The target was an antibiotic biosynthesis monooxygenase from Bacteroidota.

Target sequence: MMIRIAEIEVDSAYLDDYIAILKEEAAASVLSEPGVICIYPMFQRETPSAVRLLEIYASQAAYESHLQSPHFLHYKSATRHMVKSLNLIDMEAIDPLSMSQVFAKVHAPQVE

Starting antibody Fv, numbered sequentially along each chain: VH: DVQLQESGPSLVKPSQTLSLTCSVTGDSTTSNGLSWIRKFPGNRLEYMGYVFQDGATGYNPSLKSRISITRDTSKNQYYLDLNSVTTEDTATYYCANWNFDYWGQGTLVTVSA VL: DIVLTQSPATLSVTPGNSVSLSCRASQSVKNYVHWYQQKSHESPRLLIKYASRLHSGIPSRFRGRGRGTRFRLSINSVETEDFGMYFCQQTKPDLLTFGGGTKLEIK

All structures and binding effects described here were inferred by computation, not observed in experiments.

The first variant combined Q to M at heavy position 53 with T to E at light position 91. It was expected to bind the target far more weakly than the starting design, which remained the template. Heavy Q53 had rested against target L88, while light T91 had packed against and hydrogen-bonded to S77 in a target helix. The variant could not be placed reliably on the target. A longer, charged side chain may have fitted poorly beside that helix, but the substitutions were not tested separately.

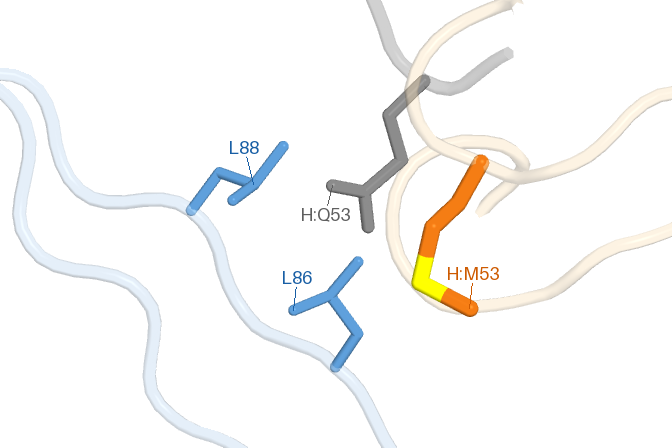
Q to M at heavy position 53 near target L86 and L88, with the old side chain gray, the new one orange and target residues blue. These views use one predicted model apiece and draw its polar contacts as dashes; the description keeps to bonds found in a majority of the models.

Y to S at light position 50, together with D to E at light position 94, severely compromised predicted affinity. Light Y50 had lain against target Y14, A78, H81 and M82 and hydrogen-bonded to the backbone of A78 and H81, whereas light D94 had met target L73. No dependable model of the new complex emerged. Serine cannot cover the surface that an aromatic ring does, which made it the likelier cause, though an unproven one.

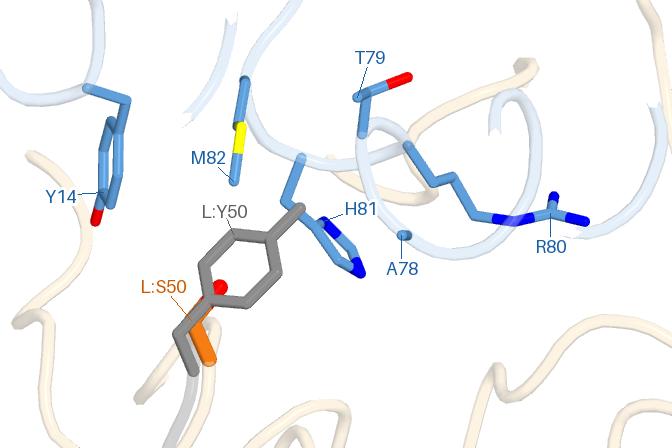
Y to S at light position 50, overlaid on the template's pose, with target Y14 and A78 through M82.

After T to D at light position 91 and L to M at light position 96, computed affinity was greatly reduced. In the template, these CDR-L3 residues had contacted target S77 and R80, respectively, but their replacements could not be located with confidence. An acidic residue at light 91 had again accompanied a large loss, perhaps because a carboxylate is costly to remove from water.

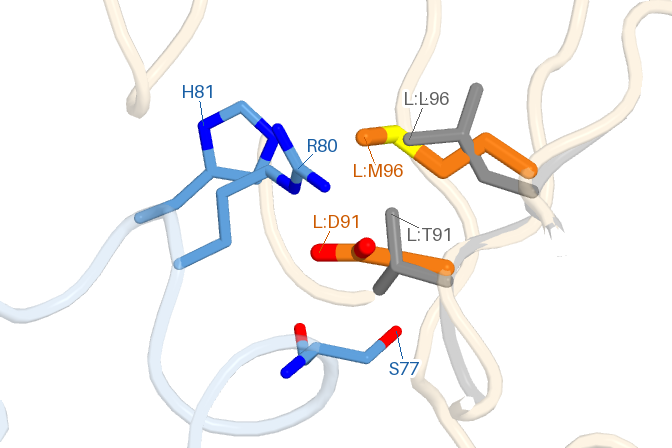
T to D at light position 91 and L to M at light position 96, overlaid on the template's pose, with target S77, R80 and H81.

A variant with only N to L at heavy position 99 was expected to bind more weakly than the template. This CDR-H3 asparagine had hydrogen-bonded to target H81 through its backbone and to the backbone of target V83 through its side chain. Leucine is similar in size but lacks the amide, so the missing bond to V83 offered a plausible explanation, although the variant's binding geometry remained uncertain.

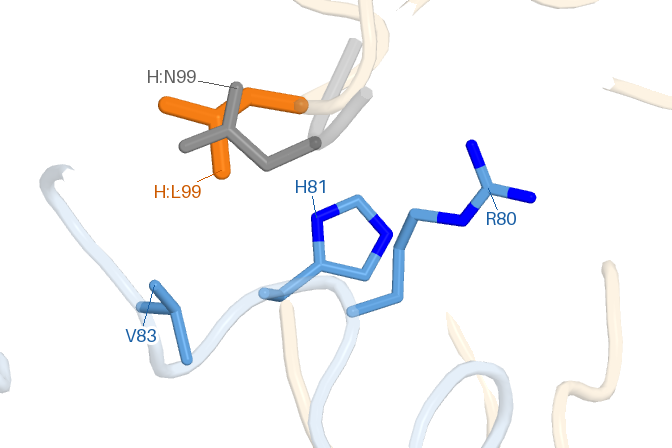
N to L at heavy position 99, with target R80, H81 and V83.

Pairing F to Y at heavy position 52 with Y to R at light position 50 lowered predicted affinity. Heavy F52 had leaned on target K76, and light Y50 had covered the patch around target Y14 and H81. One substitution added a hydroxyl to a packing ring, and the other exchanged a ring for a flexible cation. Without a trustworthy structure, either could have been responsible.

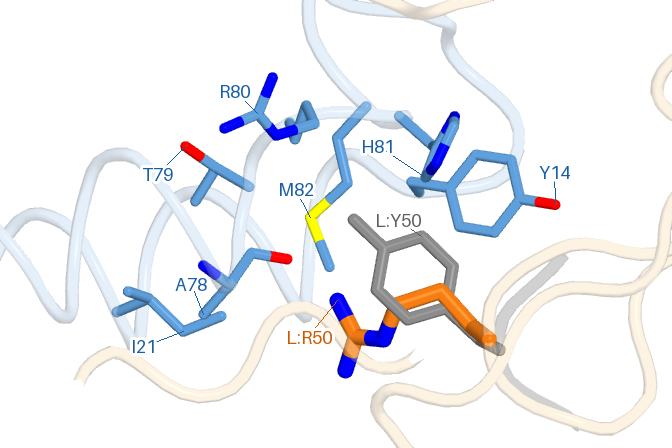
Y to R at light position 50, overlaid on the template's pose, with target Y14, I21 and A78 through M82.

With Y to P at light position 50 and L to V at light position 96, modelled affinity was reduced. The new contacts could not be established. Proline would be unlikely to reproduce the tyrosine's broad packing and hydrogen bonds, and valine has less reach toward target R80 than leucine. The starting design was still the template.

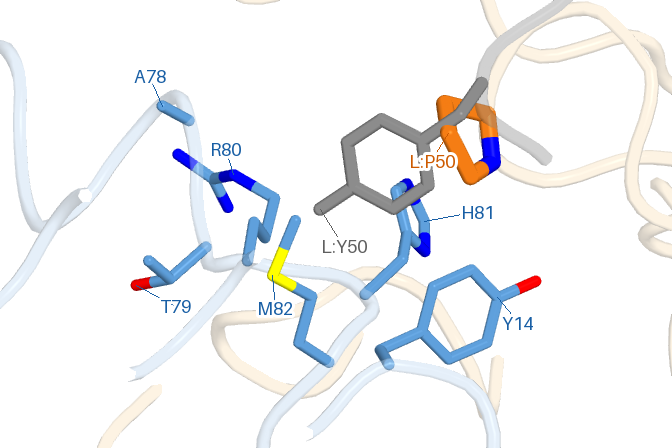
Y to P at light position 50, overlaid on the template's pose, with target Y14 and A78 through M82.

The variant carrying T to S at light position 91 and P to D at light position 93 was expected to bind far more tightly, and it became the template. Both original residues had hydrogen-bonded to target S77. Their replacements only grazed it, with light S91 also brushing target H81. Elsewhere, hydrogen bonds appeared from heavy S35 to target R80 and from light H34 to target H81. Heavy D54 exchanged its bonds with target R4 and Y63 for packing against L67, and heavy F100 lost contact with target R80. The substituted residues' own contacts did not explain the gain, which may have come from a resettling of the whole interface.

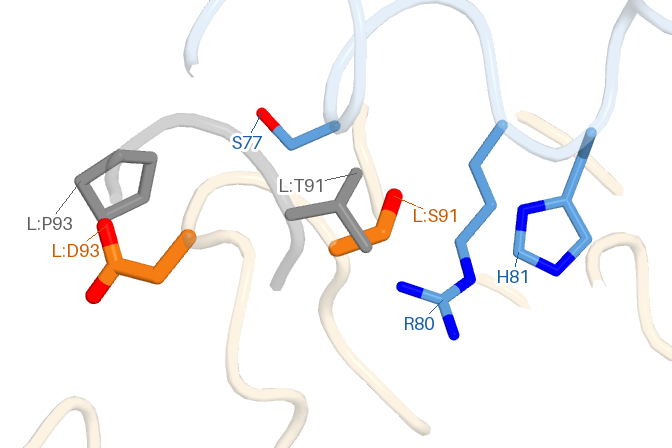
T to S at light position 91 and P to D at light position 93, with target S77, R80 and H81.

S to D at light position 91, with L to F at light position 96, sharply compromised predicted affinity. The small serine had sat at the edge of target S77 and H81, and the leucine against target R80. No reliable arrangement was found for their replacements. Every variant with an acid at light 91 had now fared much worse, although each carried a second substitution, here a bulky ring that might have crowded R80.

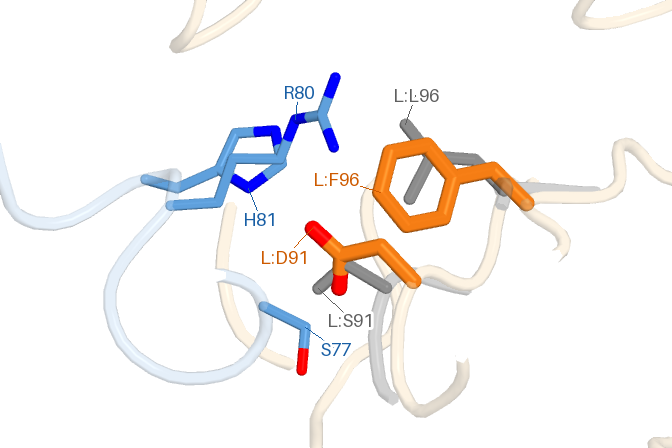
S to D at light position 91 and L to F at light position 96, overlaid on the template's pose, with target S77, R80 and H81.

Following S to L at heavy position 35 and N to L at heavy position 99, computed affinity fell steeply. The serine had hydrogen-bonded to target R80 and the asparagine to the backbone of target V83. The model left the complex unresolved, but a leucine side chain can make neither bond. Leucine at heavy 99 had already been unfavorable alone on the earlier template, while the share due to heavy 35 was unknown.

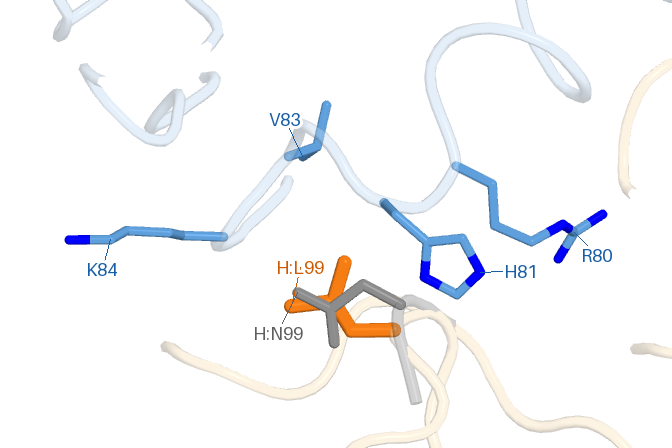
N to L at heavy position 99, with target R80, H81, V83 and K84.

The variant with A to V at heavy position 56 was predicted to bind less tightly than the template. Alanine had scarcely reached target K76, whereas valine packed against target L67. CDR-L3 regained contacts with target S77 and L73, but heavy D54 left L67, and the hydrogen bonds from heavy S35 to target R80 and light H34 to target H81 disappeared. The added bulk seemed to have bought local packing at the expense of more useful polar contacts.

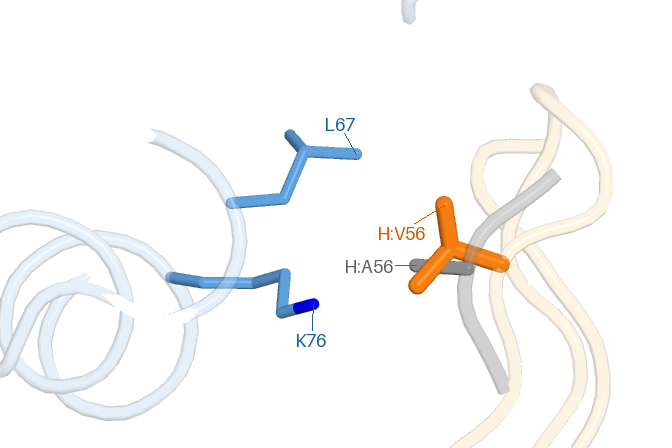
A to V at heavy position 56, with target L67 and K76.

W to D at heavy position 98, combined with D to P at light position 94, boosted predicted affinity, and both were carried forward. The tryptophan had packed against target K76 and R80, with a backbone hydrogen bond to the latter. Aspartate kept the packing on R80 and formed a salt bridge with it. Light P94 turned marginal contacts into packing against target L73 and S77 and a backbone hydrogen bond to R80. Heavy F52 also moved against this arginine, while heavy S35 lost its bond to it. Charge pairing and a stiffer CDR-L3 were both plausible contributors, and neither was isolated.

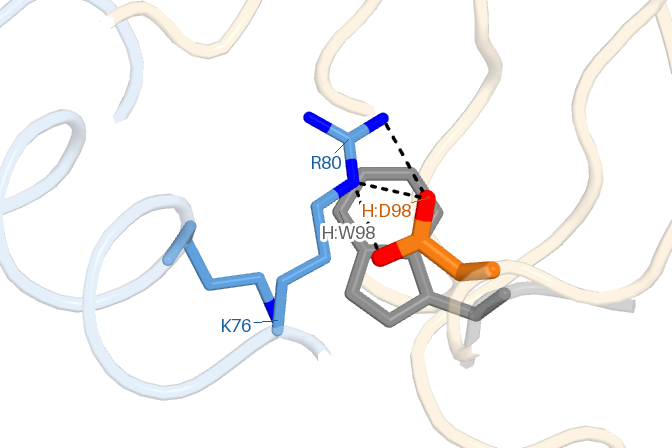
W to D at heavy position 98, with target K76 and R80.

After T to K at heavy position 30, modelled affinity improved, and this variant became the template. Threonine had skimmed target S85 and L86, and lysine lay just as loosely by target K84 and S85, so direct contacts did not account for the result. Elsewhere, heavy S35 and the backbone of heavy D98 gained hydrogen bonds to target R80, and heavy Q53 packed against target L88. Heavy N32 and F100 lost their packing on target V83 and H81, respectively. The benefit may have been indirect.

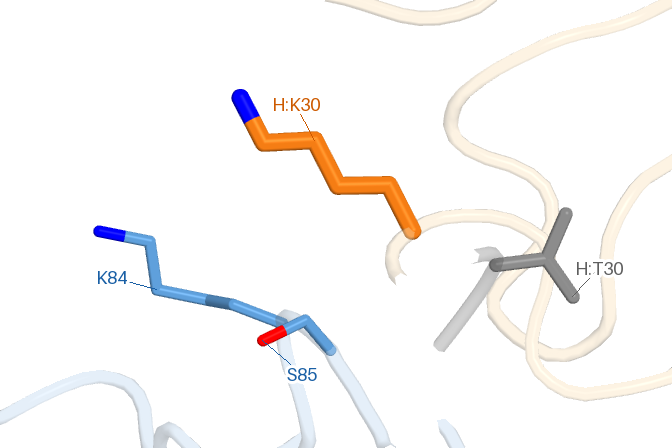
T to K at heavy position 30, with target K84 and S85.

The variant with L to N at light position 95 was expected to bind more weakly than this template. Neither residue made a persistent contact with the target. The neighboring light P94, however, lost its backbone hydrogen bond to target R80, while light S91 gained one to target S77 and heavy F100 returned to target H81. The leucine may have helped shape the loop that presented P94.

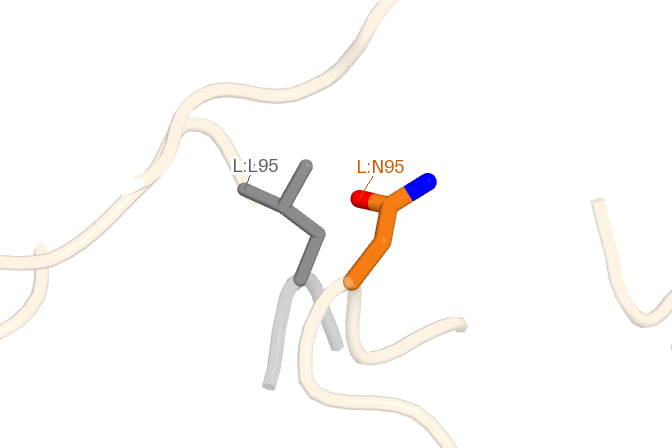
L to N at light position 95, with no target residue near enough to be drawn.

N to P at heavy position 99 strongly compromised computed affinity. Proline packed against target H81 and made a backbone hydrogen bond to it, but the asparagine's bond to the backbone of target V83 was gone. So were the backbone bond from heavy D98 to target R80 and the packing of heavy N32 on target L86. As with leucine, loss of the amide was a likely cause, perhaps compounded by proline's constraint on the loop.

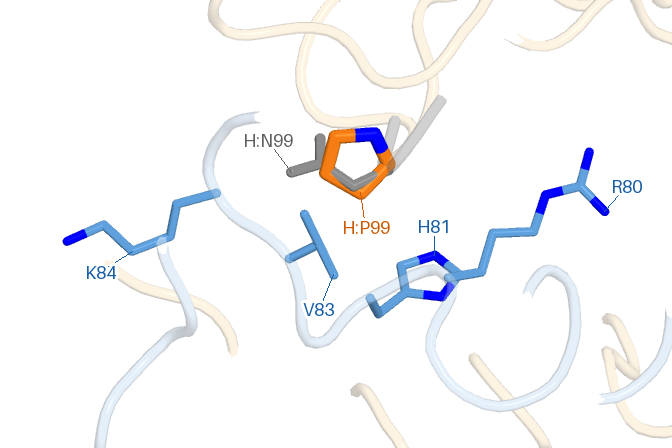
N to P at heavy position 99, with target R80, H81, V83 and K84.

With F to R at heavy position 52, predicted affinity was greatly reduced. The phenyl ring had lain against target K76 and R80, whose long side chains offer packing surface despite their charge. The variant had no well-defined placement, but an arginine here would presumably have been repelled by both.

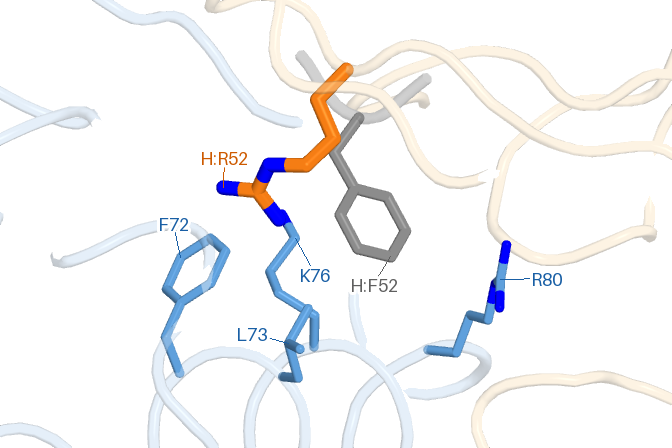
F to R at heavy position 52, overlaid on the template's pose, with target F72, L73, K76 and R80.

A variant joining T to S at heavy position 29 with S to F at heavy position 31 was expected to bind less tightly. Heavy T29 had made a backbone-to-backbone hydrogen bond with L86 in a target strand and packed against the adjacent N87. Serine held neither contact, and phenylalanine, replacing a residue with no lasting contact, only brushed L86. Heavy Q53 traded packing on L86 for a bond to the backbone of target L88, and heavy S35 and F52 lost their contacts with target R80. Either substitution might have shifted CDR-H1 along the strand.

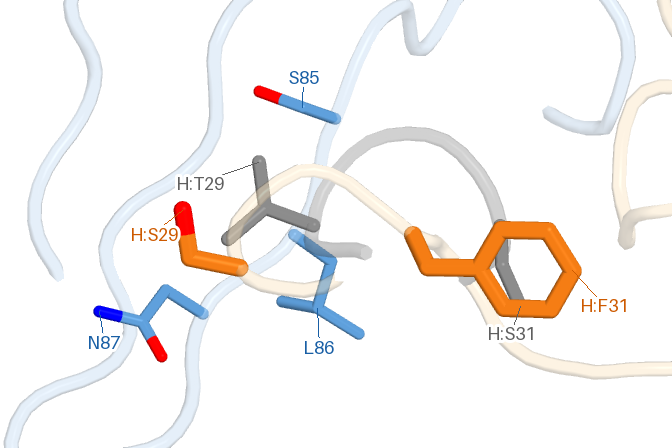
T to S at heavy position 29 and S to F at heavy position 31, with target S85, L86 and N87.

F to N at heavy position 52 weakened predicted affinity. Asparagine kept no stable contact where the ring had met target K76 and R80. Heavy Y50 took up packing on K76, but heavy T29 lost its hold on target L86 and N87. Since a neutral replacement also fell short, repulsion alone could not explain this position, and the ring's packing probably mattered in itself.

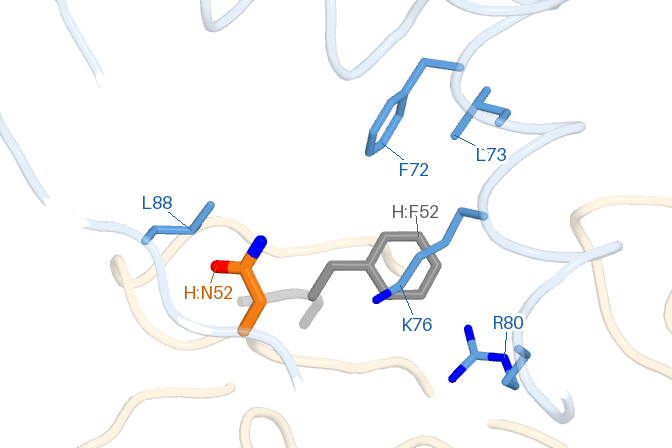
F to N at heavy position 52, with target F72, L73, K76, R80 and L88.

After H to Y at light position 34, computed affinity was reduced. Histidine had both packed against and hydrogen-bonded to target H81, whereas tyrosine kept only the packing. Hydrogen bonds from light Y36 to H81 and from heavy S35 and Y47 to target R80 also vanished, although heavy N99 and F100 gained contacts with H81. The larger ring appeared to have disturbed a polar network shared by both chains.

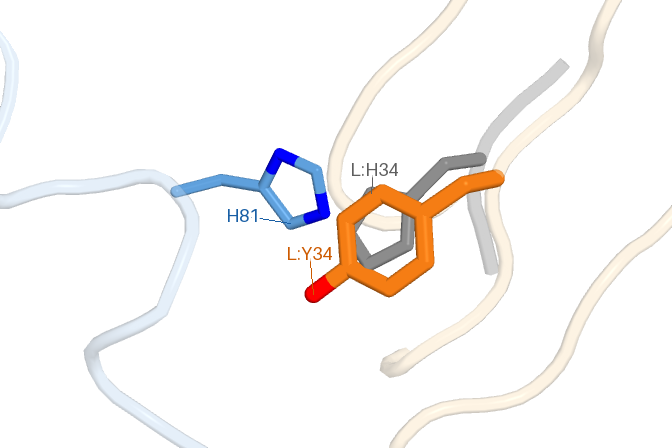
H to Y at light position 34, with target H81.

The best design overall carried heavy K30 and D98 with light S91, D93 and P94, and it was predicted to bind far more tightly than the starting antibody, with a confidently modelled interface.

Final sequence: VH: DVQLQESGPSLVKPSQTLSLTCSVTGDSTKSNGLSWIRKFPGNRLEYMGYVFQDGATGYNPSLKSRISITRDTSKNQYYLDLNSVTTEDTATYYCANDNFDYWGQGTLVTVSA VL: DIVLTQSPATLSVTPGNSVSLSCRASQSVKNYVHWYQQKSHESPRLLIKYASRLHSGIPSRFRGRGRGTRFRLSINSVETEDFGMYFCQQSKDPLLTFGGGTKLEIK

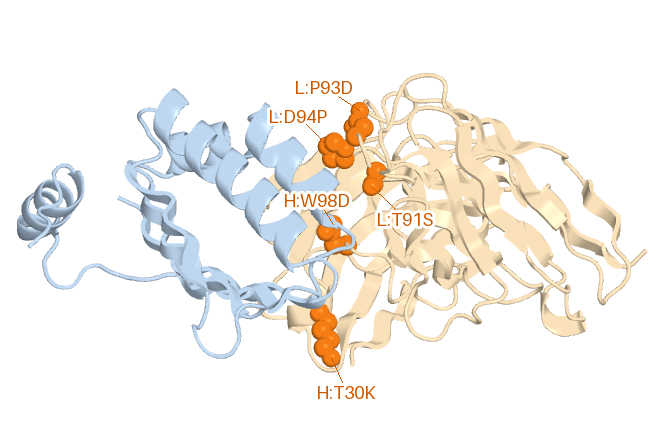
The whole final complex, with the target pale blue, the binder pale orange and side chains that differ from the start as orange spheres.

The predictions favored a binder organized around target R80 and H81. The arginine was best met by an acid at heavy 98, hydrogen-bonding hydroxyls at heavy 35 and 47, and nonpolar packing from heavy F52 and light L96. The histidine was held by light H34, Y36 and K49, with the aromatic light Y50 spanning from it to target Y14 and M82. Alongside, the models preferred an amide at heavy 99 for the backbone of target V83, and retained heavy T29 against the strand at target L86.

In CDR-L3, the favored residues were a small neutral one at light 91, aspartate at 93 and proline at 94, each supported only as part of a pair. Heavy K30 and light L95 were preferred despite having little or no direct contact. The predictions argued against cationic or small polar replacements for heavy F52, removal of the amide at heavy 99, and extra bulk at heavy 56 or light 34. On the less direct evidence of paired substitutions, they also disfavored an acid at light 91 and loss of the ring at light 50.